Mutating a nanobody against a bacterial bacteriocin-protection protein

Target sequence: MPNPLEIKTVCFSDRESWREWLSKNYDREPDGVWLVYYKKHSHKPGIEYNDSVEEALCFGWVDNLIRRLDEDRYARKFTPRKPNSQWSDSNKKRVEKLIGQGLMEKPGLTLVEAAKESGAWEADARPRISEEISPAFERALANNHAARMFFDTLTAAQRRHYVLWINQARREATTLKRIRESIRLLEQGEKLGMK

Starting nanobody sequence: QVQLQESGGGLVQPGGSLRLSCIASGRTFSINAMGWFRQVPGKERTFVSGINLRSGKEYYVNSVKGRFTISRDRAKNTVYLQMNSLKPEDTAVYYCAAYRQNPLSKYWGQGTQVTVSS

Structure prediction before any mutation:
Amino acid sequence: MPNPLEIKTVCFSDRESWREWLSKNYDREPDGVWLVYYKKHSHKPGIEYNDSVEEALCFGWVDNLIRRLDEDRYARKFTPRKPNSQWSDSNKKRVEKLIGQGLMEKPGLTLVEAAKESGAWEADARPRISEEISPAFERALANNHAARMFFDTLTAAQRRHYVLWINQARREATTLKRIRESIRLLEQGEKLGMK
Amino acid sequence: QVQLQESGGGLVQPGGSLRLSCIASGRTFSINAMGWFRQVPGKERTFVSGINLRSGKEYYVNSVKGRFTISRDRAKNTVYLQMNSLKPEDTAVYYCAAYRQNPLSKYWGQGTQVTVSS
Repeated sequence: MPNPLEIKTVCFSDRESWREWLSKNYDREPDGVWLVYYKKHSHKPGIEYNDSVEEALCFGWVDNLIRRLDEDRYARKFTPRKPNSQWSDSNKKRVEKLIGQGLMEKPGLTLVEAAKESGAWEADARPRISEEISPAFERALANNHAARMFFDTLTAAQRRHYVLWINQARREATTLKRIRESIRLLEQGEKLGMK
Repeated sequence: QVQLQESGGGLVQPGGSLRLSCIASGRTFSINAMGWFRQVPGKERTFVSGINLRSGKEYYVNSVKGRFTISRDRAKNTVYLQMNSLKPEDTAVYYCAAYRQNPLSKYWGQGTQVTVSS
């Protein structure tokens, strides 16, 4: 389980405050932050999701996981974009819009230029699911020696099946459920079934 | 399709040693790992030690590290668990397990009693 206390949670009333934070912190938070949103029924002012993604792109950051906080709030995790990550069609359109508006900043432009030079900008628009074991899964395996041993005895394809199933989750709660189930299966000496 | 036979259990005083053996027979050619679990009455079977037969990597729970050593004789399809500096909390039925590929299967032995008592 990742330690949420090691990753900051931030809340802003508008996109300008989020942009200001990004301008000062984009190169100092390698693990990213959780950005808080208020659900509409709360009647509290807050940043809109699309606006938050646009500001993140200006500084070379992207969103990923969703976390429920309570009845009135949720958060999305924003992180620096990893090298060689795939660009969604939505984010390409956002970047083109932001360039036309003169809002992109050098960190974001540098990543776009690198993606165009490498061919990643032209590549399959569908986001690639990571094949790397997440830190949370790695910690879970380290804490269960039987599961660790059995995982190591699997074929590459069998190991990849577990890793991809876990990494496909969009919500943190789903990620954690899948890790727990994976450890249970591995302890019992089972491969992942159809998922 | 795979049969596992444990031996080497018994009664020993605290601080003593025992060596468990587990011989695999039958369709053993695709066994990728073997190991040892133990069970105290009323509790679930828990992992003790194992070895990946392809890489030679050894696995130990923290409570036995430095005291137990797993080893193998590939020619005889046998794994051993050398148990040194035995403690009363090591008292359990010890089961051998084997993991086979194609198809992926797990096999158990019948168990051998280890009792550490003064």

The site on the bacteriocin-protection protein comprises a largely helical stretch from His145 to Gln158 and a second segment from Leu186 to Lys191, where a helix runs into a loop. All structures and outcomes here come from computation rather than experiment. Residues are numbered sequentially along each chain, not by an antibody scheme.

In the starting nanobody, framework residues Phe47 and Val61 lie against target His145, with Phe47 also reaching Ala146 and Met149. Ala33 in CDR1 meets target Thr153. In CDR2, Lys57 forms a salt bridge with target Asp152, and Tyr59 sits alongside. CDR3 presents Tyr99 and Leu104 to target Phe150, while Gln101 hydrogen-bonds to target Gln158. Every mutation below is in the nanobody.

1. Regarding the target, the p.Asn32Tyr/p.Tyr59Asp/p.Tyr99Ile variant is predicted to be a far worse binder than the starting design. No reliable pose emerges. Tyr59 originally rests against target Arg148 and Met149 and hydrogen-bonds to Asp152, while Tyr99 covers target Met149, Phe150 and Gly189. Losing both rings, and placing a carboxylate near Asp152, could be costly, although the bulkier residue 32 near target Thr153 may also contribute.

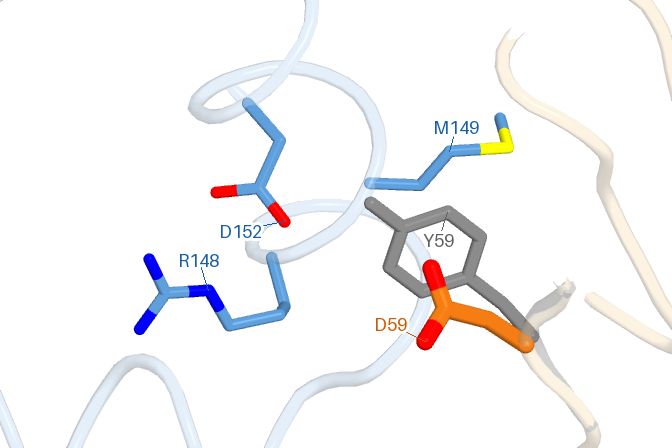
p.Tyr59Asp overlaid on the earlier pose, with the old side chain gray, the new one orange, and target Arg148, Met149 and Asp152 blue. Here and below, any dashes link polar atoms that lie close in one sampled model; the text follows the consensus of the predictions, so the two can differ.

2. Swap in p.Met34Ile/p.Arg54Asn/p.Leu104Pro and the nanobody ends up a far stronger predicted binder. Pro104 keeps leucine's contacts with target Phe150 and Lys191 and adds Glu190. Residue 34 still only grazes target Met149, and residue 54 has no consistent partner before or after. Elsewhere, Asn32 settles against target Thr153 and Ala33 against Met149, though Lys57 comes near the similarly charged target Arg148. Proline may stiffen CDR3 in a useful shape, but this variant cannot apportion the credit. All three mutations carry forward in the best design so far.

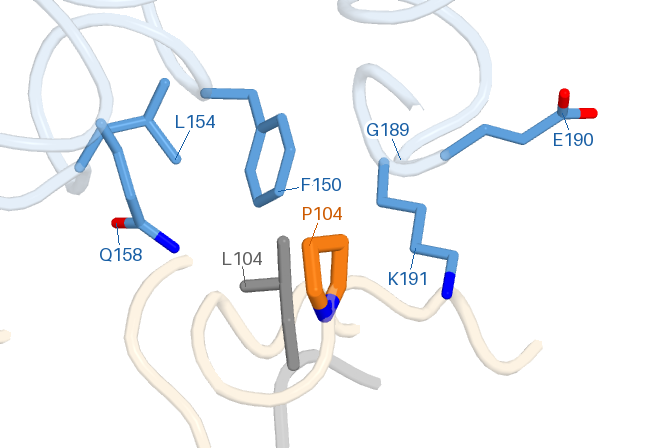
p.Leu104Pro beside target Phe150, Glu190 and Lys191.

3. Due to p.Asn32Gln/p.Tyr59Ser/p.Ser105Gly, the predicted interaction is severely undermined. Gln32 still meets target Thr153, and Gly105 preserves the backbone hydrogen bond to target Gly189. Ser59, however, loses tyrosine's hold on target Arg148, Met149 and Asp152, suggesting that a hydroxyl needs the ring's reach to be useful here. CDR3 also loosens: Gln101 and Pro104 leave target Phe150, and Pro104 leaves Glu190.

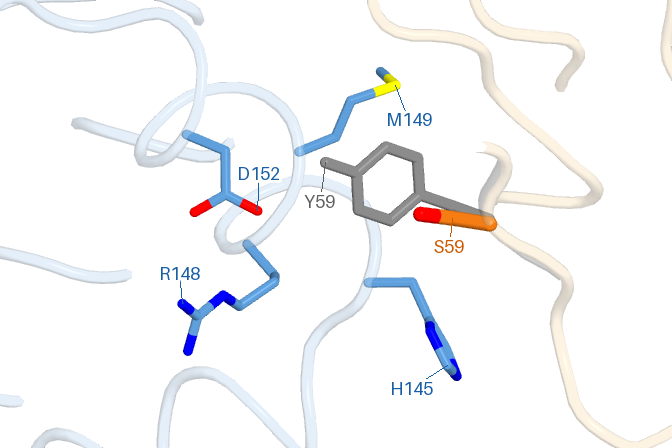
p.Tyr59Ser with target Arg148, Met149 and Asp152.

4. Regarding the target, the p.Gly35Ser/p.Ile51Asp/p.Tyr99Glu variant is expected to be a much poorer binder than the best design so far. Its placement is uncertain. Gly35 and Ile51 only brush target Met149, whereas Tyr99 lies on the nonpolar Met149–Phe150 patch and, in the current design, hydrogen-bonds to the backbone of target Glu187. Glutamate probably suits that patch poorly, and a charge at the usually inward-facing position 51 could disturb the fold.

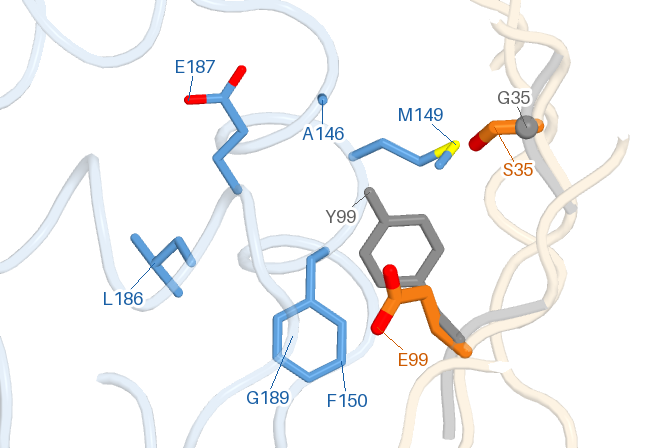
p.Tyr99Glu and p.Gly35Ser overlaid on the earlier pose near target Met149, Phe150 and Glu187.

5. With p.Gly50Asn/p.Tyr59Phe/p.Arg100Tyr swapped in, the nanobody ends up a far weaker predicted binder, without a dependable pose. Phe59 retains the ring but lacks the hydroxyl that can bond to target Asp152. Gly50 and Arg100 make only glancing contact with target Met149 and Phe150, respectively, yet their replacements may not fit, so the hydroxyl alone cannot be blamed.

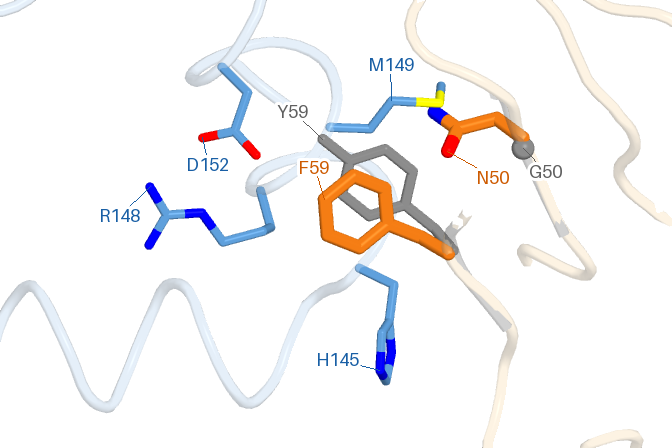
p.Tyr59Phe and p.Gly50Asn overlaid on the earlier pose near target Arg148, Met149 and Asp152.

6. Due to p.Lys106Thr, the modelled interaction is greatly weakened, and no convincing pose remains. Lys106 in CDR3 hydrogen-bonds to the backbone of target Glu187 and lies along Gln188. This lone mutation shows that the position matters: short, branched threonine probably cannot reach the helix end as lysine's long chain and amino group can.

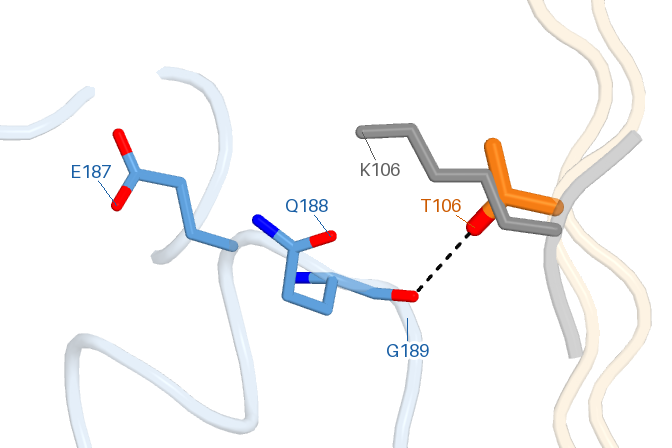
p.Lys106Thr with target Glu187, Gln188 and Gly189.

7. Regarding the target, the p.Arg100Lys variant is predicted to be about as good a binder as the best design so far. Either side chain just skims target Phe150, and neighboring Gln101 gains a contact with target Leu154. Exchanging one long, positive residue for another seems to matter little at this peripheral position. Arg100 stays.

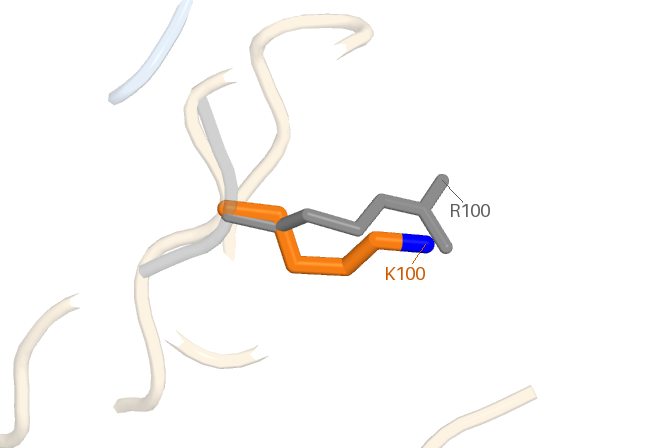
p.Arg100Lys, with no target residue close enough to be drawn.

8. Swap in p.Pro104Lys and the nanobody ends up weaker in predicted binding. Proline nestles against target Phe150, Glu190 and Lys191, but lysine finds no lasting partner. Ser105 gains contact with target Gly189, while Gln101 loses its packing on target Phe150 and its backbone hydrogen bond to Gln158. Compact, nonpolar proline appears to seat this loop better than a flexible, charged chain.

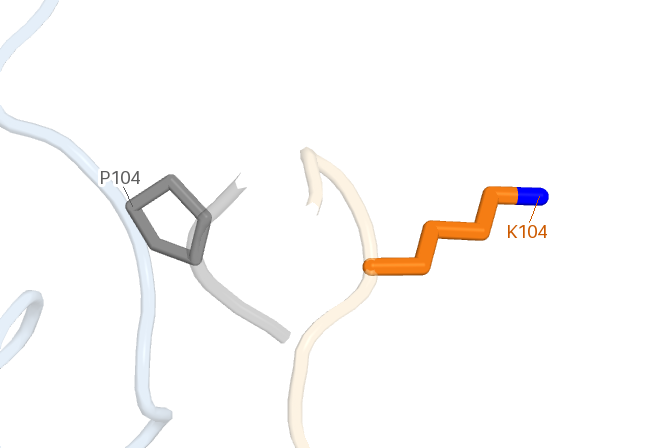
p.Pro104Lys with the old binder overlaid on the new pose and no target residue near enough to be drawn.

9. Due to p.Asn32Thr, the computed interaction is undermined. Threonine touches target Thr153 just as asparagine does, so the local contact does not explain the loss. Farther away, Tyr59 leaves target Arg148 and Gln101 loses its backbone bond to target Gln158, hinting at a shift in how the nanobody sits.

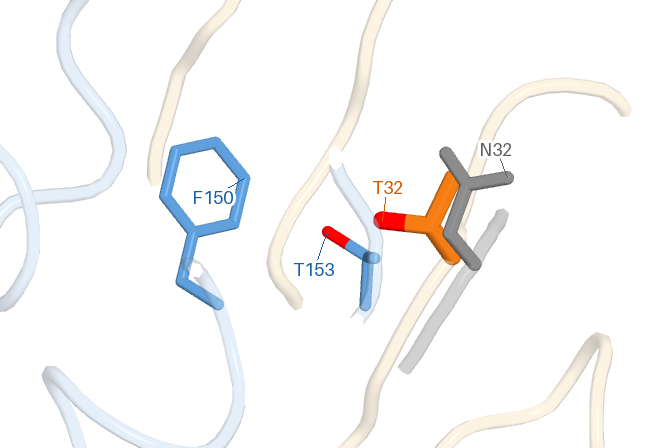
p.Asn32Thr with target Phe150 and Thr153.

10. Regarding the target, the p.Tyr59Met/p.Tyr99Phe/p.Pro104Gly variant is modelled as a far worse binder than the best design so far. It has no trustworthy pose. Met59 and Phe99 remain hydrophobic but lack the tyrosine hydroxyls suited to target Asp152 and the Glu187 backbone. Gly104 gives up proline's rigidity and its surface against target Phe150. Any of these losses could matter.

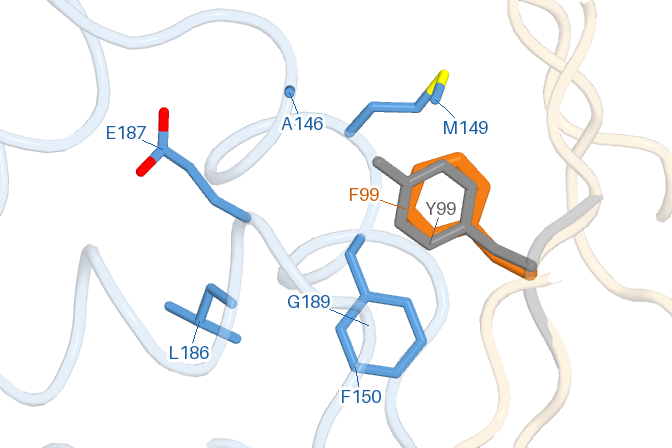
p.Tyr99Phe with target Met149, Phe150, Glu187 and Gly189.

11. Introduce p.Asn32Phe/p.Tyr59Trp/p.Tyr99Val and the nanobody ends up a much weaker predicted binder, with its position unresolved. Larger rings may crowd target Thr153 at position 32 and target Arg148 and Met149 at position 59. Valine, meanwhile, is probably too short to span target Met149, Phe150 and Gly189 as Tyr99 does.

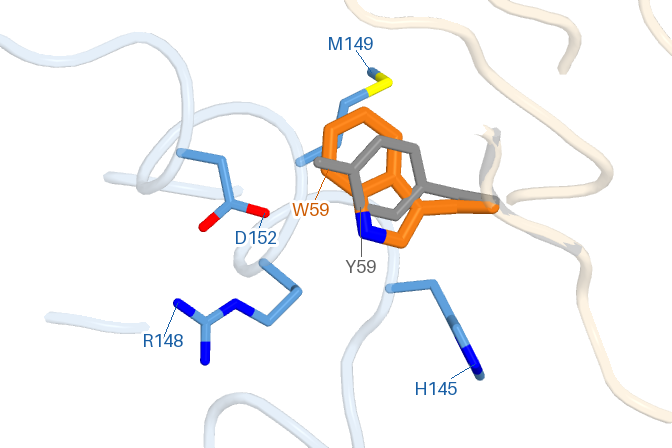
p.Tyr59Trp overlaid on the earlier pose near target Arg148, Met149 and Asp152.

12. Due to p.Gln101Asn, the predicted interaction is reinforced. Asn101 keeps the packing on target Phe150 and its own backbone hydrogen bond to target Gln158. It trades glutamine's side-chain bond to Gln158 for one to the backbone of target Thr153. Being one methylene shorter, asparagine may place its amide more favorably while giving up less flexibility. The mutation joins the best design so far.

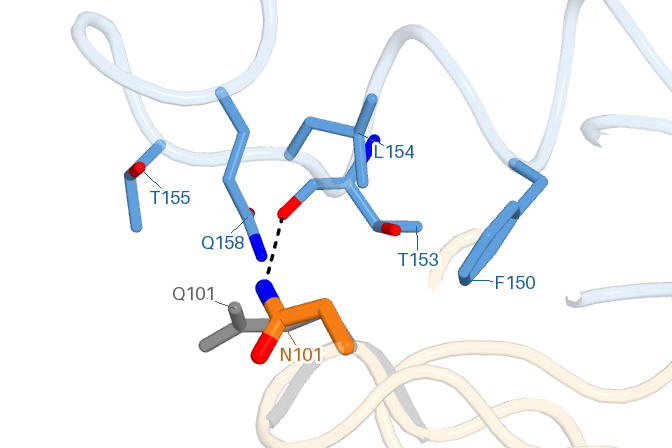
p.Gln101Asn with target Phe150, Thr153 and Gln158.

13. Regarding the target, the p.Asn52Tyr variant is expected to be a far worse binder than the best design so far. No credible pose is found. Asn52 in CDR2 makes only slight contact with target Asp152 and Thr153, but light contact does not guarantee spare room. A tyrosine ring may collide with the target helix or distort CDR2.

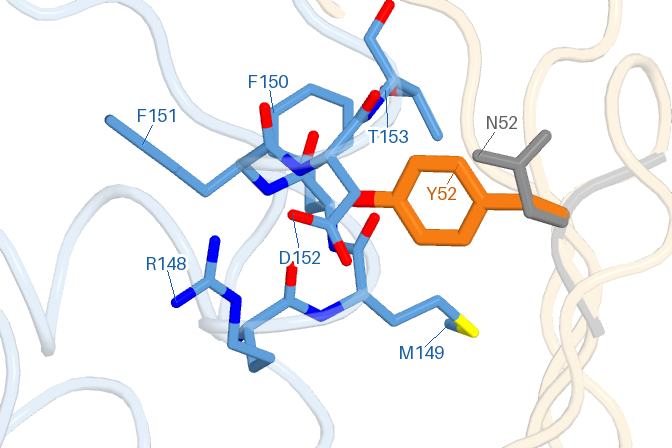
p.Asn52Tyr overlaid on the earlier pose near target Met149, Asp152 and Thr153.

14. Swap in p.Tyr59His/p.Tyr99Pro/p.Pro104Thr and the nanobody ends up far weaker in computed binding, lacking a reliable placement. His59 may fall short of target Asp152, Pro99 removes the ring covering target Met149 and Phe150 while constraining the backbone, and Thr104 changes the fit against target Glu190 and Lys191. Their separate effects are unknown.

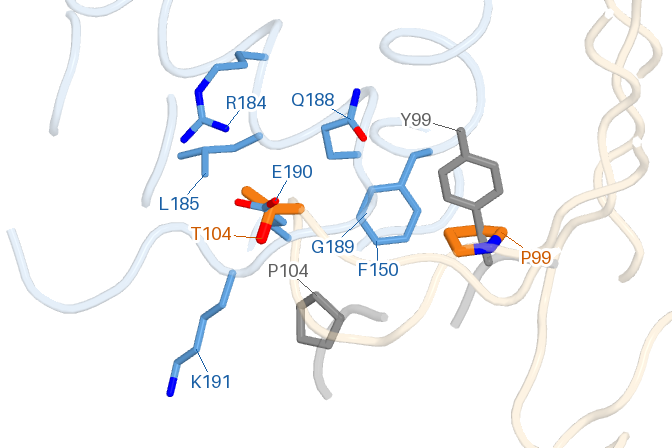
p.Tyr99Pro and p.Pro104Thr overlaid on the earlier pose near target Phe150, Gly189, Glu190 and Lys191.

15. Due to p.Gly50Ser/p.Ile51Thr/p.Tyr99Leu, the modelled interaction is badly undermined, and the pose is uncertain. Leucine is nonpolar but cannot reproduce tyrosine's flat ring or its bond to the backbone of target Glu187. Ser50 and Thr51 also add polar groups where the earlier residues lightly touch hydrophobic target Met149.

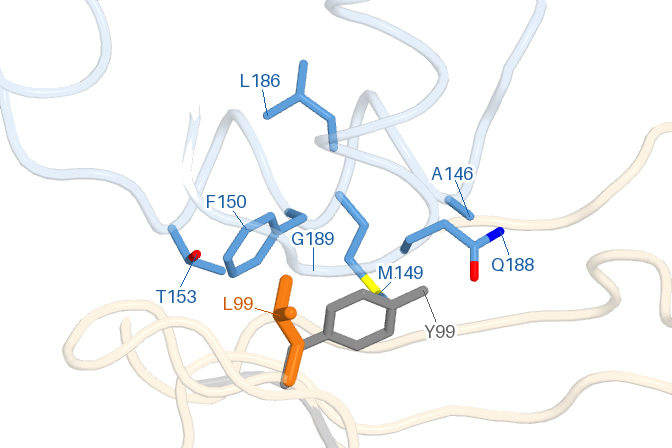
p.Tyr99Leu overlaid on the earlier pose near target Met149, Phe150 and Gly189.

The best design overall is variant 12, carrying p.Met34Ile/p.Arg54Asn/p.Gln101Asn/p.Leu104Pro. It has a confidently modelled interface and is predicted to bind far better than the starting nanobody.

Final nanobody sequence: QVQLQESGGGLVQPGGSLRLSCIASGRTFSINAIGWFRQVPGKERTFVSGINLNSGKEYYVNSVKGRFTISRDRAKNTVYLQMNSLKPEDTAVYYCAAYRNNPPSKYWGQGTQVTVSS

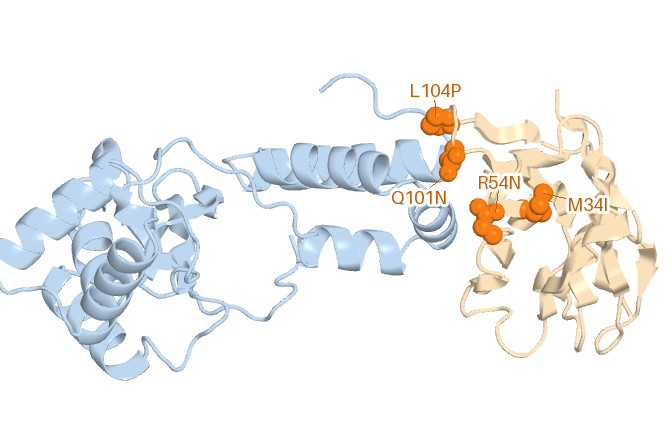
The final complex, with the target pale blue, the nanobody pale orange and side chains that differ from the start as orange spheres.

The predictions favor a binder that covers target Met149 and Phe150 and secures the surrounding polar groups with hydrogen bonds. Nanobody Tyr59 and Tyr99 do both jobs, bonding to target Asp152 and the Glu187 backbone, respectively. Every variant replacing either is predicted to bind far worse, although always with other mutations present. Framework Phe37, Phe47 and Val61 supply nonpolar packing around target His145 and Ala146, and Lys57 pairs with target Asp152.

Single mutations give the clearest preferences: a short amide at 101 for the target Thr153 backbone, compact proline at 104 against target Phe150, long lysine at 106 for target Glu187 and Gln188, and asparagine over threonine at 32. Position 100 accepts arginine or lysine. The predictions argue against a bulky ring at 52, lysine at 104, threonine at 106, and combinations that sacrifice either interface tyrosine.